A phenylalanine sits on a helix of the target, its aromatic ring among leucines, alanines and a threonine. The target is ABC-three component system middle component 7, from Actinomycetes, and the design facing it is a 93-residue minibinder.

Target sequence: MRFPNKLYPFSESTLALFAPILTILEAEPVSISELRVRLDNPAIEDLLDALTALFALKQINVDSTTGVIVRAR

Starting design: SEREEAFIRRLERLAEEAGVDPAAARRRAERRLDSAYDDTARANRKEFPQIVVEQLEPEFPGDLSREEKEEHVRENIDEYLDAIVEADRRARQ

Structure prediction before any mutation:
Amino acid sequence: MRFPNKLYPFSESTLALFAPILTILEAEPVSISELRVRLDNPAIEDLLDALTALFALKQINVDSTTGVIVRAR
Amino acid sequence: SEREEAFIRRLERLAEEAGVDPAAARRRAERRLDSAYDDTARANRKEFPQIVVEQLEPEFPGDLSREEKEEHVRENIDEYLDAIVEADRRARQ
């Protein structure tokens, strides 16, 4: 195994959410609640993990003024 | 950090709205951020390419070594994320 468990941030289910999340955020910032609805209410643990992984990889952020999720570049 | 805390508070709110224990959601996110933040540069340059190669290996030419695949991802992270997004868009059509 190339990764210790604490350094392997996501499952295949989590990875599957990366593309839809980034696609939505490329078009516009959205709240987390709107994102969940737009993704057709995915399993909540997968969504939490996907958002955490994308944040850790510096692909998304939170807008401090509005509190919505934004695509970080 | 303040950005991490702001992010985690939003995850807690999402968990609460979904009927999931917000404290458990916070602990899960903190654990994953700690592993990714051991070295943010390492996560972007080493750990992410390893994960991409393991998850998307059929998409690479079969004659590349694992190290060559990882280096290719490291050099082209944004392009691989763009490819994943495009592949998902096509699959949803």
């Amino acid at each position: 195994m190339r990764f210790p468990n604490k350094l392997y941030p996501f499952s295949e289910s989590t990875l599957a959410l990366f593309a839809p999340i980034l696609t939505i955020l490329e078009a516009e910032p959205v709240s987390i609640s709107e994102l969940r609805v737009r993704l057709d209410n995915p399993a909540i643990e997968d969504l939490l993990d996907a958002l955490t992984a994308l944040f850790a990889l510096k692909q998304i952020n939170v807008d401090s003024t509005t509190g919505v999720i934004v695509r970080a570049r | 950090s303040e950005r991490e805390e702001a992010f985690i508070r939003r995850l807690e709110r999402l968990a609460e709205e979904a009927g999931v224990d917000p404290a458990a959601a916070r602990r899960r996110a903190e654990r994953r951020l700690d592993s990714a933040y051991d070295d943010t540069a390492r996560a972007n340059r080493k750990e992410f390419p390893q994960i991409v190669v393991e998850q998307l290996e059929p998409e690479f030419p079969g004659d590349l070594s694992r190290e060559e695949k990882e280096e290719h991802v490291r050099e082209n992270i944004d392009e691989y994320l763009d490819a994943i997004v495009e592949a998902d868009r096509r699959a949803r059509q």

That phenylalanine is the target's F55. Every structure and change in binding described here is computed, not measured. Each variant is made from the best design so far, the incumbent, and compared with it.

## Variant 1: D88→V

This substitution replaces an acid on binder helix 4. The starting design cannot be placed reliably on the target, so D88 has no contacts to describe. The change is predicted to be harmful. The placement stays uncertain, leaving no structural explanation.

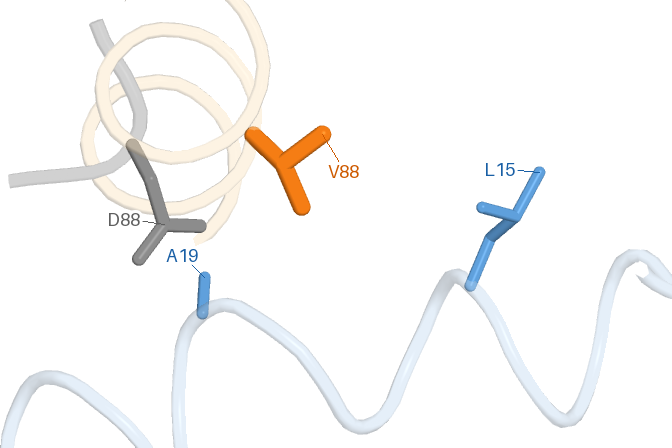
D88→V near target L15 and A19, with the old binder laid onto the new pose, the old side chain gray, the new one orange and target residues blue. Dashes in these pictures mark polar contacts in a single prediction; the text follows the consensus of the predictions, so the two can differ.

## Variant 2: A29→L

A29, on binder helix 2 and likewise without assignable partners, grows into leucine. This too is predicted to be harmful. No dependable pose emerges to show why, and the starting design stays.

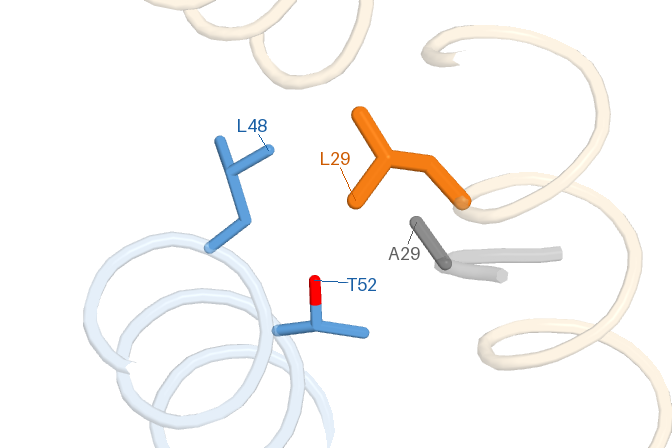
A29→L beside target L48 and T52.

## Variant 3: R28→Y + E47→L + F48→L

These substitutions remove two charges and exchange a phenylalanine on binder helix 2, where the original contacts are unknown. The combination is predicted to be harmful and is dropped. The complex remains too uncertain to interpret.

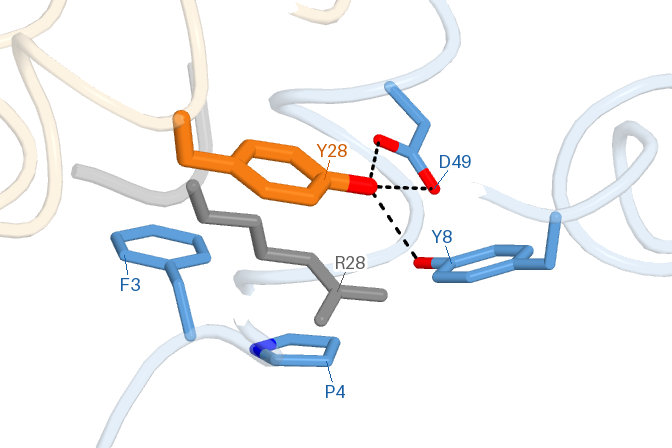
R28→Y with target F3, P4, Y8 and D49.

## Variant 4: N44→E + L56→M + D88→Y

Binder N44 and L56 lie on helix 2 and D88 on helix 4, all still without defined partners. Replacing them is predicted to be helpful, and the variant becomes the incumbent.

A credible pose now appears: binder E44 rests against target A53 and A56, M56 against target F10, and Y88 against target A19 and P20. Tyrosine's broad ring may cover that nonpolar patch as valine could not, though no single substitution can take the credit.

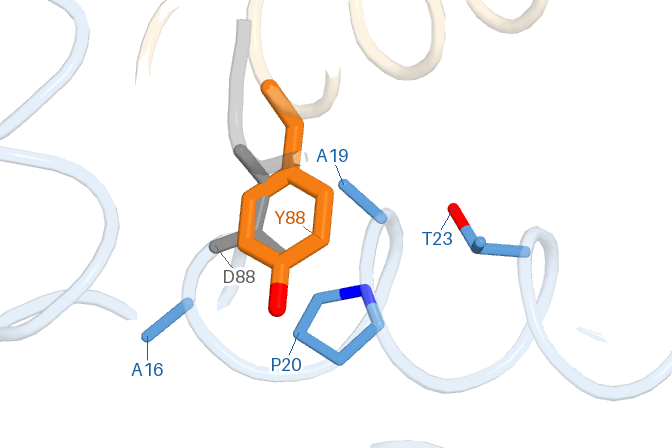
D88→Y among target A16, A19, P20 and T23.

## Variant 5: Q55→Y

Binder Q55, on helix 2, only grazes target P4. Tyrosine here is predicted to be very harmful. The binder loses its defined placement, perhaps because this edge of the interface accommodates a flexible, neutral amide better than a rigid ring.

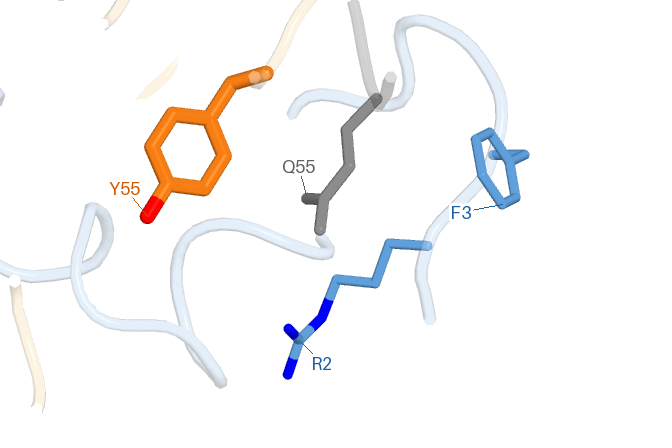
Q55→Y near target R2 and F3, with the variant laid onto the earlier design's pose.

## Variant 6: R10→Q

On binder helix 1, R10 lies against target V62 and G67. Glutamine is predicted to be helpful and is carried forward. Q10 keeps the same partners, so contacts alone do not explain the gain. A shorter, uncharged side chain may be easier to bury beside valine.

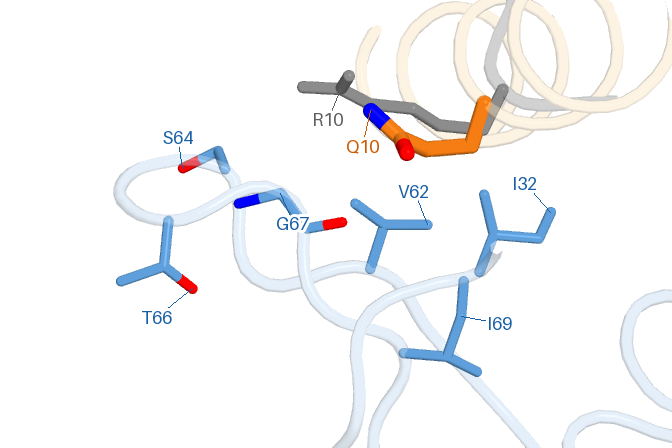
R10→Q with target V62, G67 and their neighbours.

## Variant 7: Q55→E + P58→D + Y80→Q

In the incumbent, Q55 brushes target Y8 and P9, the loop residue P58 has no lasting partner, and Y80 on helix 4 skims target F3. The prediction for the trio is very harmful, and no reliable pose survives. Added negative charge or the loss of proline's stiffness could be responsible, but the effects cannot be separated.

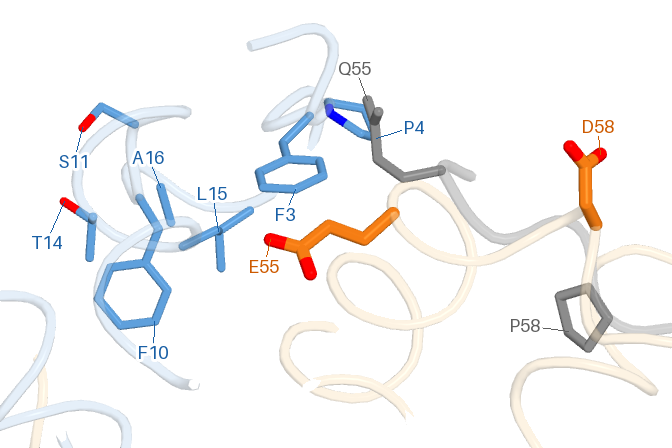
Q55→E and P58→D near target residues including F3, P4, F10 and L15.

## Variant 8: V20→A + L33→R + V85→S

Binder V20, in a loop, touches target I44. L33 on helix 2 meets target T52, F55 and A56, while V85 on helix 4 meets target A19 and L22. Together the substitutions are predicted to be very harmful.

The binder can no longer be placed with confidence. Each change shrinks a nonpolar contact or makes it polar, and arginine would probably be costly to bury beside target F55, although none is tested alone.

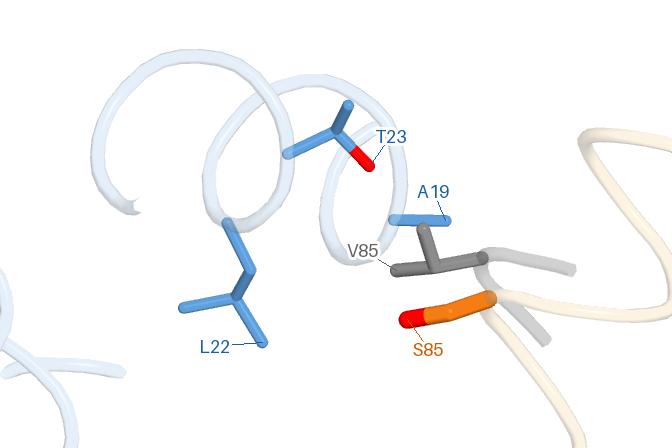
V85→S facing target A19, L22 and T23.

## Variant 9: F7→W + R13→Y + M56→V

Binder F7, on helix 1, nestles among target L51, T52, F55 and V62. Farther along, R13 grazes target S33, and binder M56 leans on target Y8. This set is predicted to be harmful, so the incumbent stands.

W7 keeps the old partners, reaches target I60 and hydrogen-bonds to target T52, while Y13 and V56 hold no steady contact. The pose shifts: binder R3, R32 and D78 gain contacts, but L11 leaves target L51 and L14 leaves target R36. The larger ring may displace helix 1, though the other substitutions could matter as much.

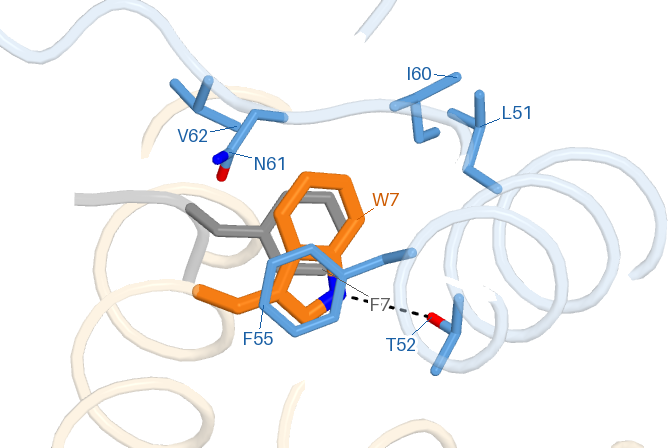
F7→W among target L51, T52, F55, I60, N61 and V62.

## Variant 10: F60→D + I77→K

The binder's loop residue F60 makes no persistent target contact, and I77 on helix 4 lightly touches target L57 and Q59. Charging both positions is predicted to be very harmful.

Neither new residue engages the target, and the binder moves, separating its D78 and L81 from target Q59. Lysine may suit the nearby leucine poorly, or F60 may support the binder's own fold.

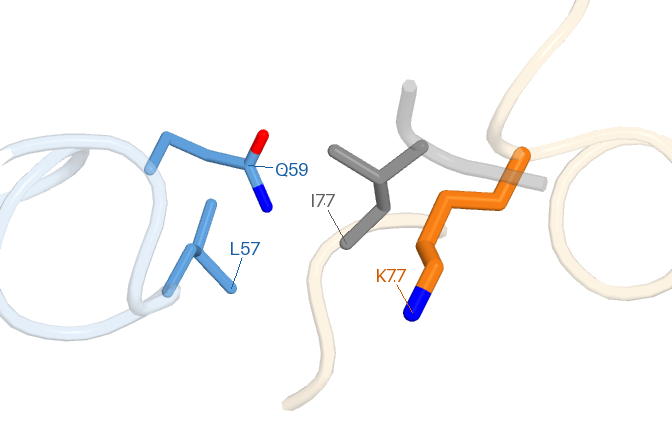
I77→K near target L57 and Q59.

## Variant 11: F7→H

This time binder F7, in its pocket of target L51, T52, F55 and V62, changes alone. Histidine is predicted to be harmful.

H7 retains target L51 and F55 and hydrogen-bonds to T52, but loses V62. Gains elsewhere, binder A25 against target L48 and a salt bridge from binder R89 to target E26, do not compensate. As tryptophan also suggests, this pocket seems to value a well-fitted nonpolar ring above a hydrogen bond.

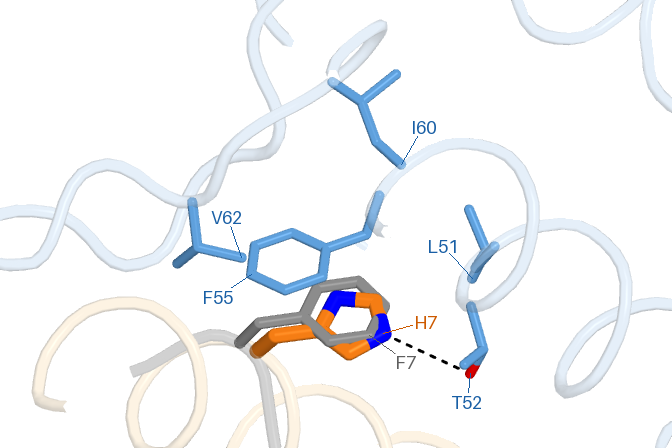
F7→H among target L51, T52, F55, I60 and V62.

## Variant 12: D78→E

D78, on binder helix 4, hydrogen-bonds to target Q59. Lengthening it is predicted to be harmless but no real gain, so aspartate stays. E78 instead lies against target R73 and forms a salt bridge with it, apparently trading one polar interaction for another of similar worth.

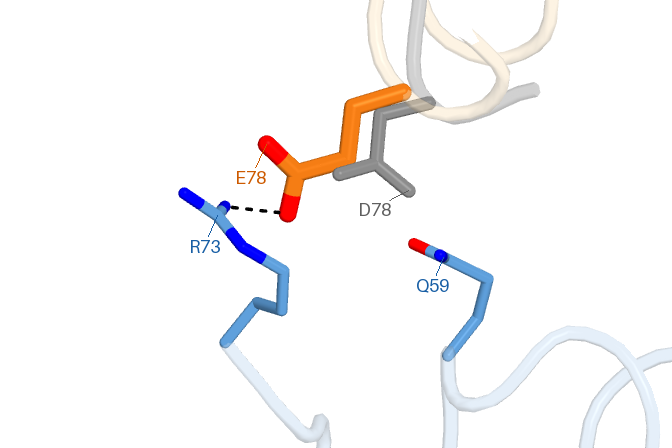
D78→E with target Q59 and R73.

## Variant 13: R32→K

Binder R32, on helix 2, rests on target T52. Predicted binding is essentially unchanged with lysine, and the incumbent keeps arginine. K32 touches target D49 as well as T52, suggesting that either long, positive side chain suits this acidic rim.

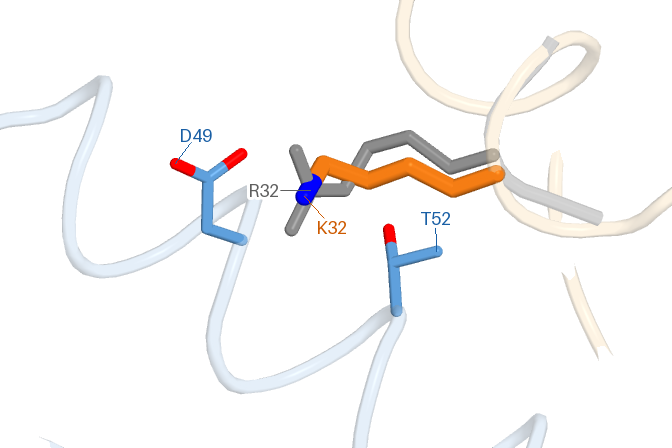
R32→K beside target D49 and T52.

## Variant 14: A43→L + I77→F

A43 on binder helix 2 has no regular partner, while I77 just reaches target L57 and Q59. The pair is predicted to be very helpful, making this the new incumbent.

L43 now meets target F18, and F77 presses on target L57. As the pose adjusts, binder R3 hydrogen-bonds to the backbone of target F55 and I60, and binder A6 meets target V62. Binder L11 loses target L51, and L14 loses target R36 and I44. Larger nonpolar side chains plausibly fill space left open before, but their separate contributions are unknown.

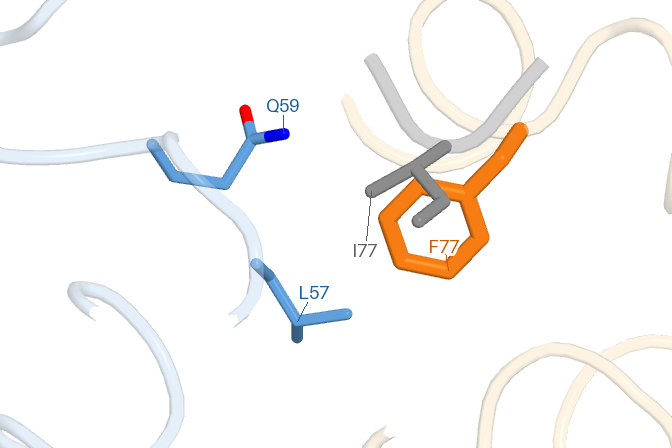
I77→F near target L57 and Q59.

## Variant 15: I51→M

On binder helix 2, I51 makes glancing contact with target L15. Methionine is predicted to be neutral and is not kept. M51 merely brushes target Y8, while binder E47 picks up target F10. The position seems too peripheral for this swap to matter.

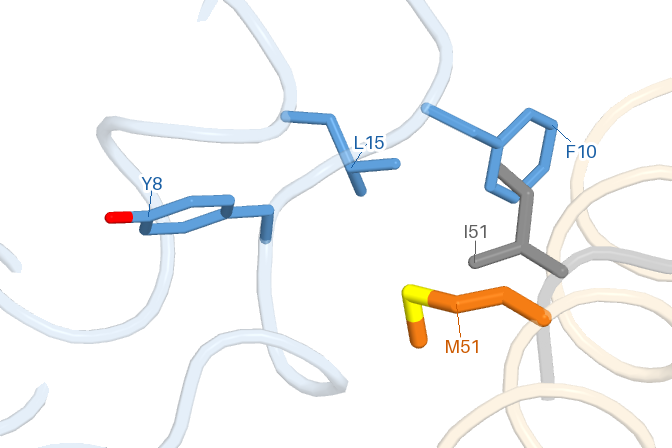
I51→M with target Y8, F10 and L15.

## Variant 16: R92→A

R92, at the end of binder helix 4, has no stable contact with the target. Trimming it is predicted to be harmless, and the incumbent is retained. A92 is equally unengaged, which probably explains the indifference, although binder D78 gains a backbone hydrogen bond with target R73.

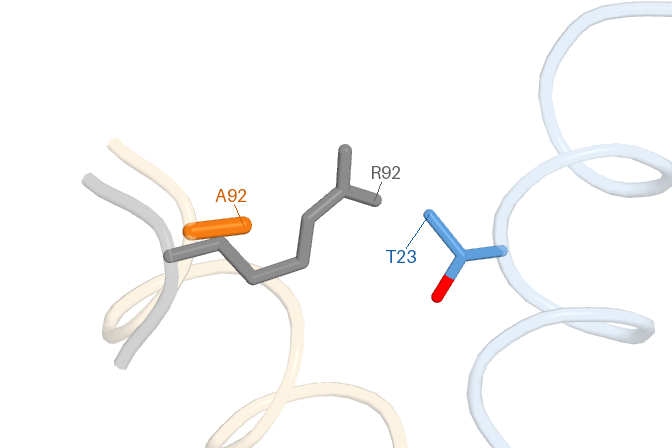
R92→A near target T23.

## The resulting design

The best design is variant 14, carrying R10→Q + A43→L + N44→E + L56→M + I77→F + D88→Y. It is predicted to bind far better than the start, with a confidently modelled interface.

Final sequence: SEREEAFIRQLERLAEEAGVDPAAARRRAERRLDSAYDDTARLERKEFPQIVVEQMEPEFPGDLSREEKEEHVRENFDEYLDAIVEAYRRARQ

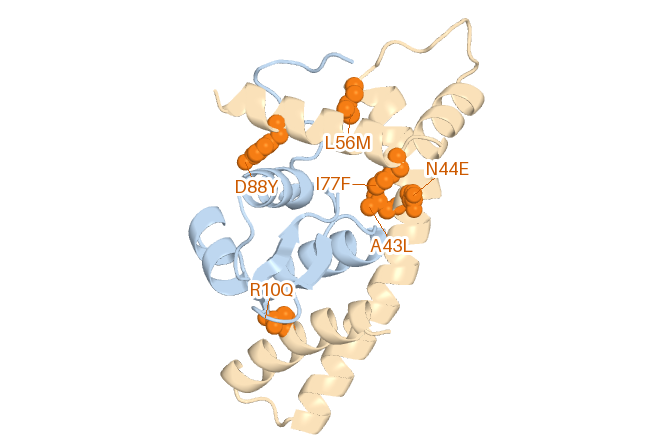
The final complex, with the target pale blue, the binder pale orange and side chains that differ from the start as orange spheres.

## What this target wants

The predictions favor nonpolar coverage of the target's helices. Around target T52 and F55, they prefer phenylalanine at binder position 7, accompanied by L33, with glutamine rather than arginine at position 10 beside target V62. Large hydrophobic residues at binder positions 43 and 77, favored as a pair, cover target F18 and L57. Binder V85 and Y88 cover the patch around target A19, though the evidence for each comes from combined substitutions.

Charged partners border this surface in the model: binder R28 and R32 pair with target E45, R32 also with target D49, D82 with target R71 and R73, and R89 with target E26. Swaps that preserve charge at binder positions 32 and 78 make little predicted difference.

The predictions argue against histidine at binder position 7 and tyrosine at 55. With less certainty about the individual culprits, they also disfavor tryptophan at 7 and charged or polar replacements at the nonpolar positions 33, 77 and 85.